Student: The target is Plasmid stabilization protein, from Flavobacterium.

Target sequence: MGARNTEHKKSYTLEITDNYHFTLRQIVYYIAFEQKQPLNALKVGEGINKAMIKIVKNPLLYAECENIPTKTKMYREAGYKSWLNIFKVKSNEVTILGVISGKQKPNRFKKMTK

Starting minibinder: MKKLSKKERKEFAKRKGKEFKRLVKSGKASNEELAEVLIDFVLIAAKLASELTEEEYDEFFEEGRKALNLSDEEIEKLFE

A model of the two together, with the target as the first chain:
């Protein structure tokens, strides 16, 4: 039964930036090596990626990133534990800009839009 | 980047889990080396994510965990 795949097309394309990969690496490395928590590093990496995958299904369900306000609420965030995937929604395209701690300063969030 | 089939993803996950286990059993791997294997696995999963459903993603990670064949406690003890 493939009815879901043939008649309902509310799809977004997913673009993943180099900054996402860079920030994800830094997080996983810090947890695994510096905190000496390899299992937690794997769990966090798994969860951050999964949160990113979920975004593309319905990106407009996620709140605007308050640190990057726009008139159209183009920049949004999706959390996993204390980590936030920051992404942009424009037309039918979702661009994952990076992952950052929710406790970071506003300027760190704004740098991802460059 | 070349898109991977389901079979290729499964084989990749198995190789990474086995690589980690081999490094652990060698007794010679540094924490940096172990961290790099975990990082590589996570980053490859991220690069494939534009092509995966949640279910396919869960399968990918589960194959890596199965090939690792170490308990959570055993893994945590390695890094102390």
């Amino acid at each position: 039964m493939g009815a879901r795949n043939t008649e309902h097309k509310k799809s977004y394309t997913l673009e993943i930036t180099d900054n996402y990969h860079f920030t994800l690496r830094q997080i996983v490395y810090y947890i695994a090596f510096e905190q000496k928590q390899p299992l937690n590093a794997l769990k966090v990496g798994e969860g951050i990626n999964k949160a990113m995958i979920k975004i593309v299904k319905n990106p407009l369900l996620y709140a605007e990133c308050e640190n990057i306000p726009t008139k159209t609420k183009m920049y949004r965030e999706a959390g996993y534990k204390s980590w936030l995937n920051i992404f942009k929604v424009k037309s039918n395209e979702v661009t994952i800009l990076g992952v950052i701690s929710g406790k970071q300063k506003p300027n760190r969030f704004k740098k991802m839009t460059k | 980047m070349k898109k991977l089939s389901k079979k290729e993803r499964k084989e990749f996950a198995k190789r990474k889990g086995k690589e980690f286990k081999r490094l652990v059993k060698s007794g010679k791997a540094s924490n940096e080396e172990l961290a790099e294997v975990l990082i590589d696995f996570v980053l490859i999963a991220a690069k494939l994510a534009s092509e995966l459903t949640e279910e396919e993603y869960d399968e990918f990670f589960e194959e890596g965990r199965k090939a690792l064949n170490l308990s959570d406690e055993e893994i945590e003890k390695l890094f102390e």

Tutor: All structures and binding outcomes here are predictions from modelled complexes, not measurements.

Student: In the first trial, does the binder attach better after K47Q?

Tutor: No, it is predicted to attach about as before. The binder's K47 rests against target H21, whereas glutamine only grazes it, so that contact seems to matter little. The starting design remains the template, the best design so far, on which each trial builds.

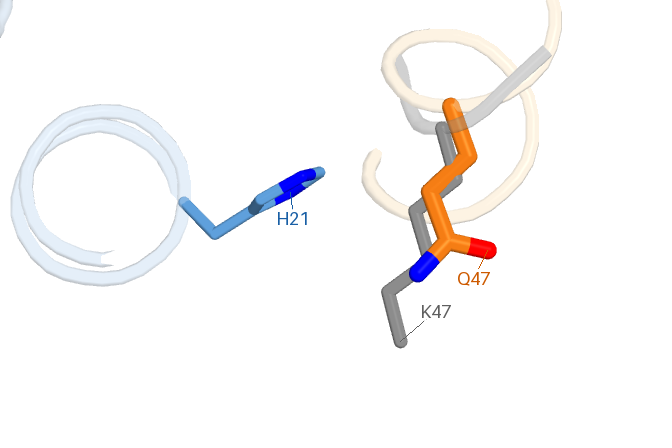
K47Q beside target H21, with the old side chain gray, the new one orange and the target's residues blue. Dashes in these pictures mark polar contacts in a single prediction; the text goes by what most predictions agree on, which may be fewer bonds.

Student: Is the variant with S50W and F61K a poorer binder than the template?

Tutor: Yes, a far poorer one in the prediction. Binder S50 lies against target L14, and binder F61 against target L42 and E46. The variant has no reliable modelled placement, so its contacts are unknown. Tryptophan may crowd the interface, or lysine may bury a charge, but the two substitutions cannot be judged separately.

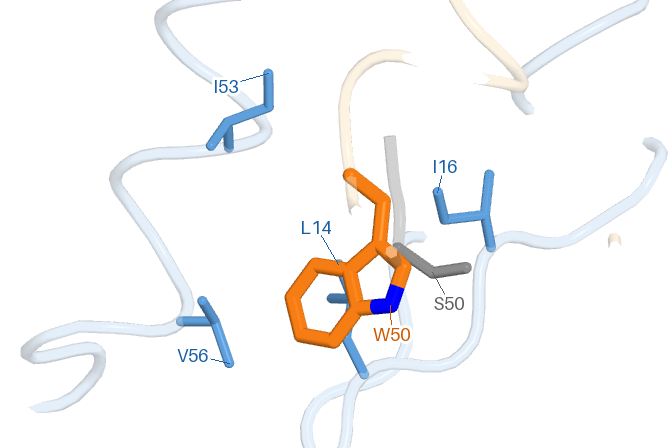
S50W with target L14, I16, I53 and V56.

Student: What do E32K and F61M do to binding?

Tutor: Predicted binding becomes stronger. Binder position 32 touches target F33 with either side chain. At binder position 61, methionine keeps the contact with target E46 but gives up L42, while binder S50 gains target I16. A flexible methionine may let the helices settle better, though either substitution could be responsible. Both enter the template.

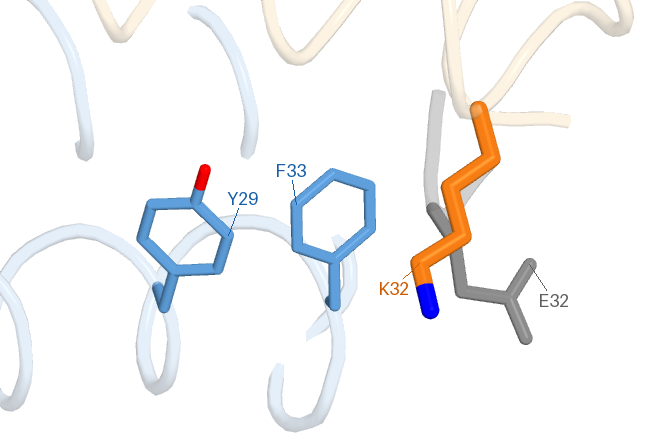
E32K with target Y29 and F33.

Student: Does the binder attach better with K16I and A46M?

Tutor: No, it is expected to attach far less well. Binder position 16, in the first helix, has no lasting target contact either way. In the second helix, the small A46 only skims the target, while methionine presses against target I16, Y20, H21, L24 and N49. Binder K47 loses target H21. The methionine may be wedged awkwardly, or isoleucine may disturb the binder's fold.

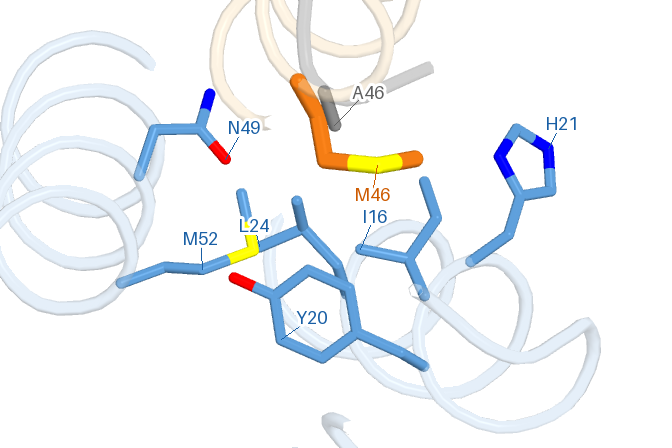
A46M with target I16, Y20, H21, L24, N49 and M52.

Student: Is the L38F variant a poorer binder than the template?

Tutor: Yes, it is predicted to be much poorer. Both side chains at this second-helix position only brush target L42, and binder S50 loses target I16. Those contacts hardly explain so large a drop, though the bulky ring might upset the binder's own packing.

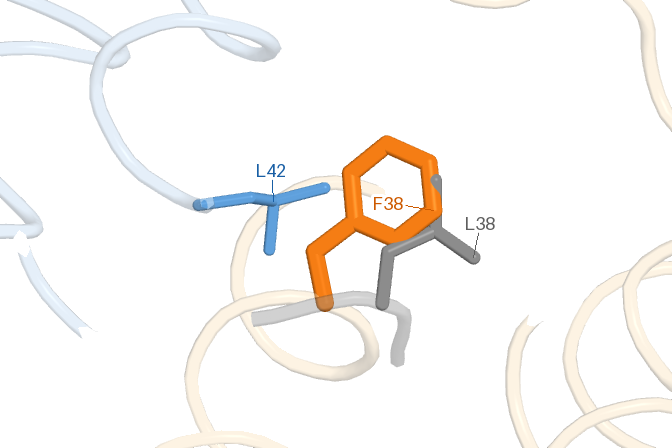
L38F with target L42.

Student: What consequence does pairing I44E with A46M have?

Tutor: Modelled binding strengthens, and both substitutions join the template. Binder position 44 makes no persistent target contact before or after. M46 now lies against target G45, E46 and N49, away from the patch around H21 that alanine skims. Binder D40 gains a salt bridge to target R25 and a hydrogen bond to Y29, and binder I39 reaches target A32. Meanwhile, binder K32 leaves target F33, and binder V42 leaves target G45 and N49.

Since A46M also appears in a losing pair, its partner evidently matters. I44E may help the second helix sit differently, or K16I may simply be harmful.

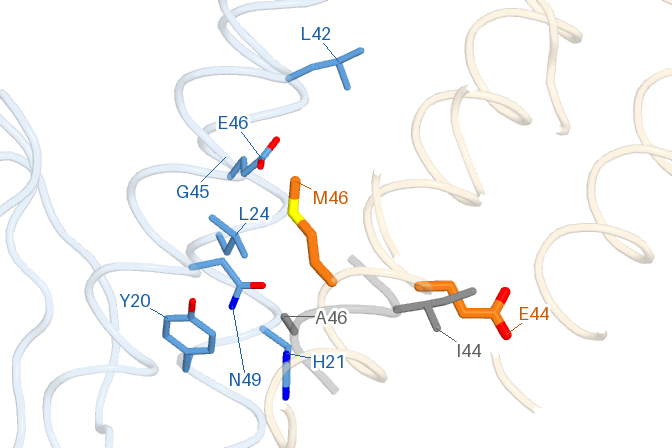
A46M and I44E with target Y20, H21, L24, L42, G45, E46 and N49.

Student: Does Y57S make the binder attach better?

Tutor: Yes, it is predicted to attach better. Y57, in the binder's third helix, covers target E46, N49, K50 and I53 and hydrogen-bonds to N49. Serine scarcely reaches I53. Binder M61 picks up target E46, while binder M46 loses its packing against N49. Despite its contacts, the ring may obstruct a better fit. S57 is carried forward.

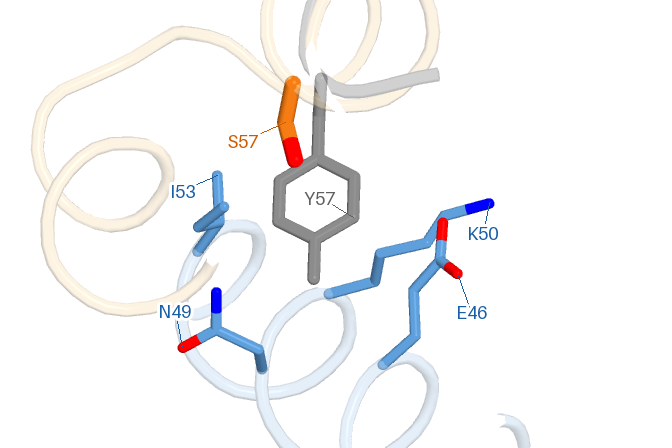
Y57S with target E46, N49, K50 and I53.

Student: Is the S50K variant a poorer binder than this template?

Tutor: Yes, its computed binding is poorer. Binder S50 sits lightly among target I16, H21, N49, M52 and I53. Lysine presses on I16, while binder I39 trades target A32 and F33 for V28 and L42. A long, charged side chain probably suits this largely nonpolar spot badly and nudges the helix.

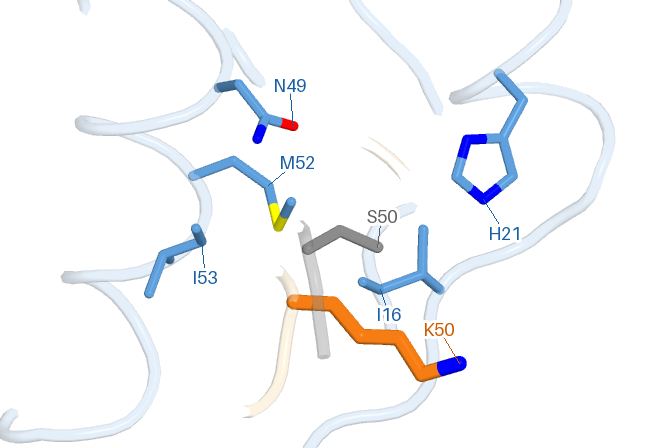
S50K with target I16, H21, N49, M52 and I53.

Student: How do A35L and I39V affect binding?

Tutor: Predicted binding weakens. Leucine at binder position 35 keeps alanine's contact with target F33 and adds P38. Valine at binder position 39 retains target Y29 and F33 but loses A32. Shortening that side chain may loosen a hydrophobic fit, though crowding by the leucine is also possible.

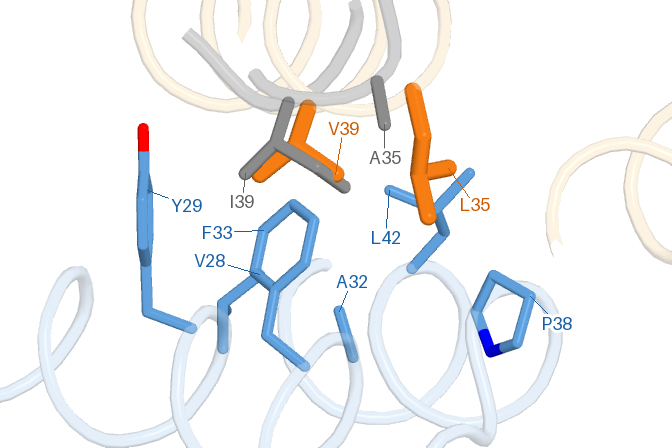
I39V and A35L with target V28, Y29, A32, F33, P38 and L42.

Student: Does the binder attach better after M61Y?

Tutor: No, it attaches far less well in the model. Tyrosine keeps methionine's contact with target E46 and adds a hydrogen bond to N49, but the whole binder shifts. Its I39 loses target A32 and F33, and its E36 leaves F33 for a salt bridge with target R25. The rigid ring seems to gain a local bond at the expense of the wider fit.

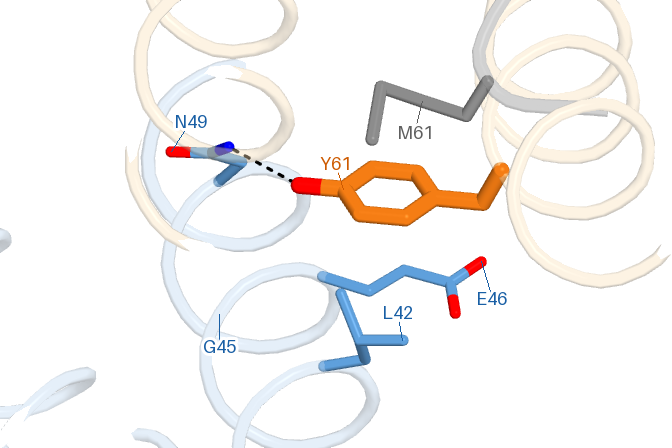
M61Y with target L42, G45, E46 and N49.

Student: Is the variant with E36Y and D40K a poorer binder?

Tutor: No, it is predicted to be equivalent, so the template stays. Tyrosine at binder position 36 leans on target F33, as glutamate does. Lysine at binder position 40 loses both the salt bridge to target R25 and the hydrogen bond to Y29. Those bonds may be worth little in competition with water, or the tyrosine may compensate.

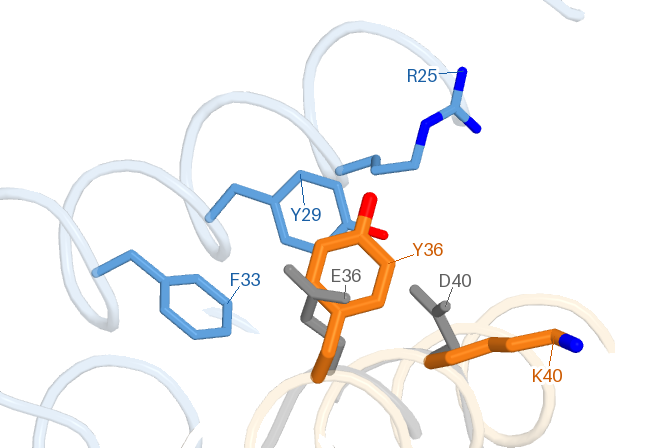
E36Y and D40K with target R25, Y29 and F33.

Student: What consequence does E36Q have?

Tutor: Essentially none for predicted binding. The binder exchanges glutamate's contact with target F33 for glutamine's hydrogen bond to target Y29, which suggests that this position does not need a negative charge.

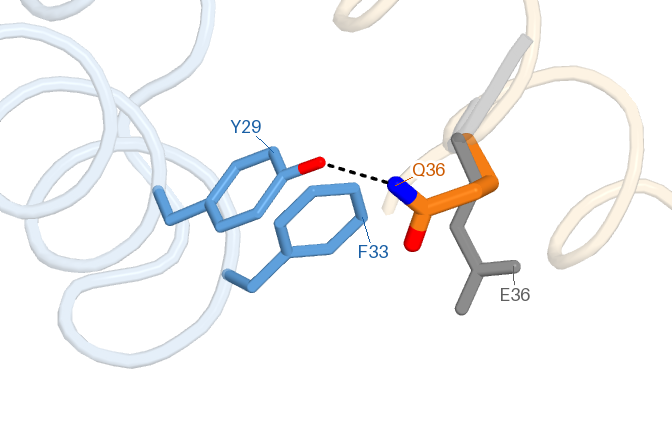
E36Q with target Y29 and F33.

Student: Does T53S help the binder attach?

Tutor: No, it is expected to attach about as before. This binder loop residue only grazes target I53 in either form, so threonine's extra methyl group probably contributes little.

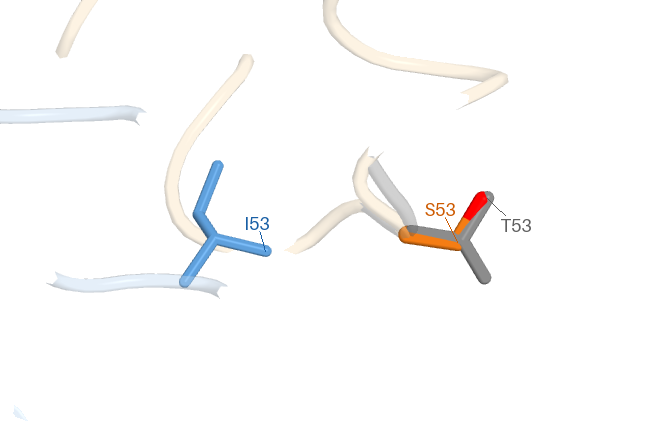
T53S with target I53.

Student: Is the variant with M46A and L68I a poorer binder than the template?

Tutor: Yes, far poorer by prediction. Binder M46 lies over target G45 and has a backbone hydrogen bond with N49, whereas alanine makes only glancing contacts. The binder shifts, its D40 losing the bond to target Y29 and its L43 losing target V28 and Y29. Binder position 68 has no stable target contact either way. This suggests that methionine anchors the arrangement, although L68I could do harm within the binder.

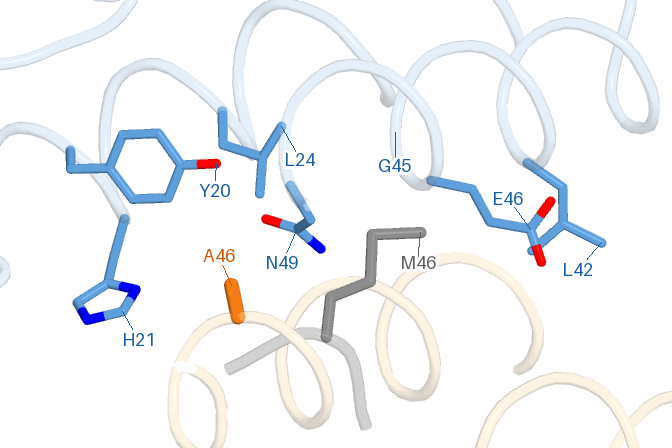
M46A with target Y20, H21, L24, L42, G45, E46 and N49.

Student: What happens to binding with E36P and E76S?

Tutor: Computed binding is about unchanged. Proline keeps glutamate's contact with target F33 and seems tolerated despite its tendency to break helices. In the binder's fourth helix, serine at 76 largely gives up glutamate's contact with target L39, and binder I75 loses target P38, at no evident net cost.

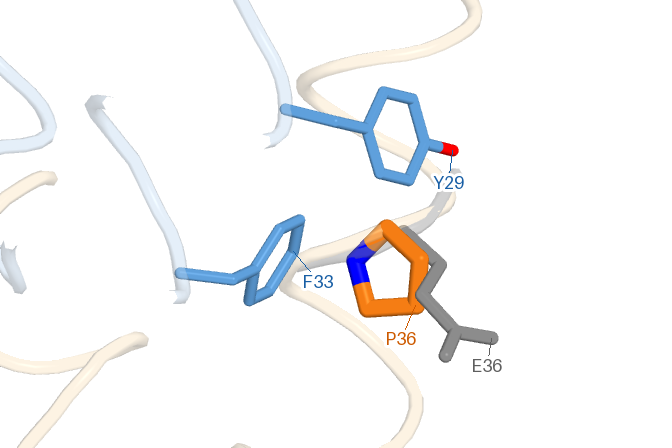
E36P with target Y29 and F33.

Student: Does the binder attach better with M46H and S50W?

Tutor: No, it is predicted to attach less well. Histidine preserves methionine's contact with target G45 and the backbone hydrogen bond, and adds packing against target E46 and N49. Tryptophan presses on target I16, which serine only brushes. Binder I39 loses target A32 and F33, and binder E54 loses its packing against target K54. The same losses follow S50K, which points to bulk at position 50 without clearing the histidine.

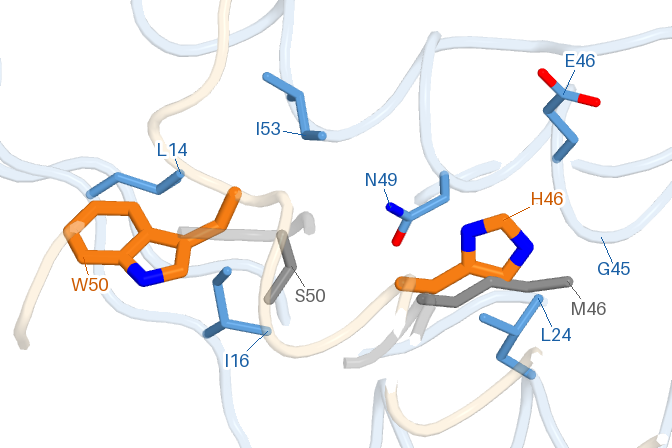
M46H and S50W with target L14, I16, L24, G45, E46, N49 and I53.

Student: Is the D72L variant a poorer binder?

Tutor: No, the model makes it equivalent. Both side chains at this fourth-helix position meet target L39. Leucine would seem the more natural partner for that nonpolar residue, but binder I75 loses target P38, perhaps cancelling any benefit.

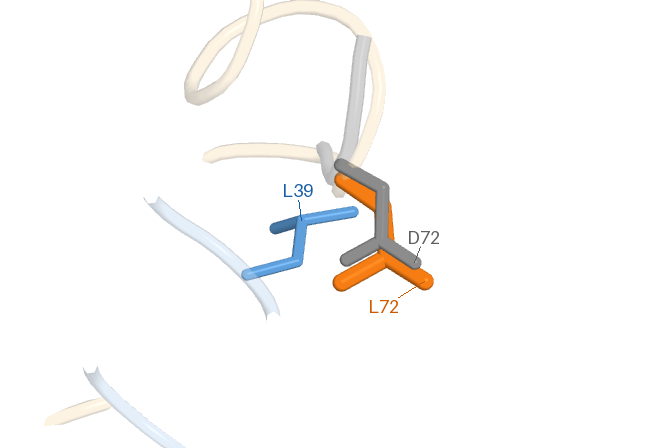
D72L with target L39.

Student: What consequence do E51M and F79W have?

Tutor: Predicted binding stays about the same, and neither is kept. Binder E51 just reaches target I16, while methionine finds no regular partner. Tryptophan at binder position 79 retains phenylalanine's contacts with target A32, F33 and P38, adding K36 and a hydrogen bond to the backbone of A32. There appears to be room for the larger ring, but the pair yields no net gain.

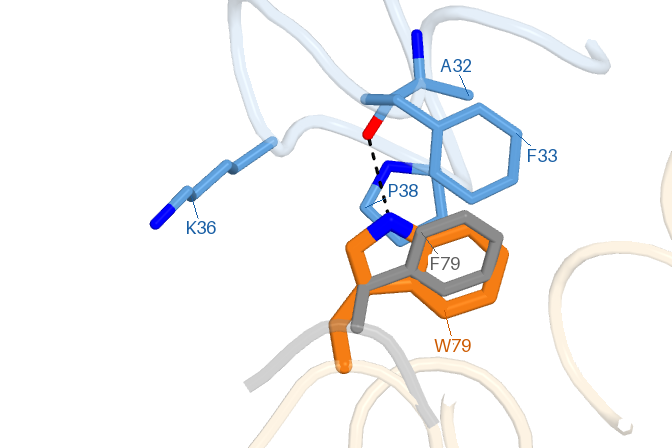
F79W with target A32, F33, K36 and P38.

Student: Which design is best overall?

Tutor: The template carrying E32K, I44E, A46M, Y57S and F61M. It is predicted to bind far better than the starting design, and its interface is modelled with confidence.

Final sequence: MKKLSKKERKEFAKRKGKEFKRLVKSGKASNKELAEVLIDFVLEAMKLASELTEEESDEFMEEGRKALNLSDEEIEKLFE

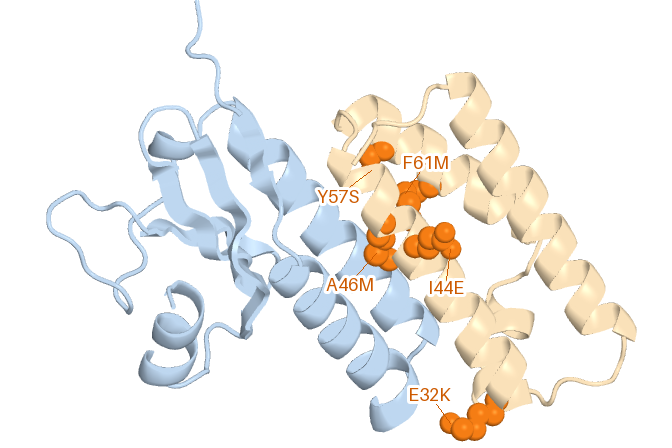
The whole final complex, with the target pale blue, the binder pale orange and the side chains that differ from the start as orange spheres.

Student: What does this target want from a binder?

Tutor: The predictions favor a nonpolar face on the binder's second helix. There, I39 meets target Y29, A32 and F33, L43 meets target R25, V28 and Y29, and a long, flexible M46 covers target G45, where the lack of a side chain leaves room. From the fourth helix, an aromatic residue at binder position 79 covers target A32, F33 and P38.

They also favor small serines at binder positions 50 and 57, near target I53, and methionine over tyrosine at 61. Binder E54, D58 and R65 form modelled salt bridges with target K54, K50 and E46 respectively, though no trial tests their worth. Binder positions 36, 47, 53, 72 and 76 appear tolerant of the substitutions tried.

The predictions argue against bulk at binder position 50, phenylalanine at 38 and tyrosine at 57 or 61. Shrinking 39 or 46 also looks unfavorable, though that evidence comes from paired substitutions. Above all, they favor side chains that let the whole binder sit well over those that merely add a local contact.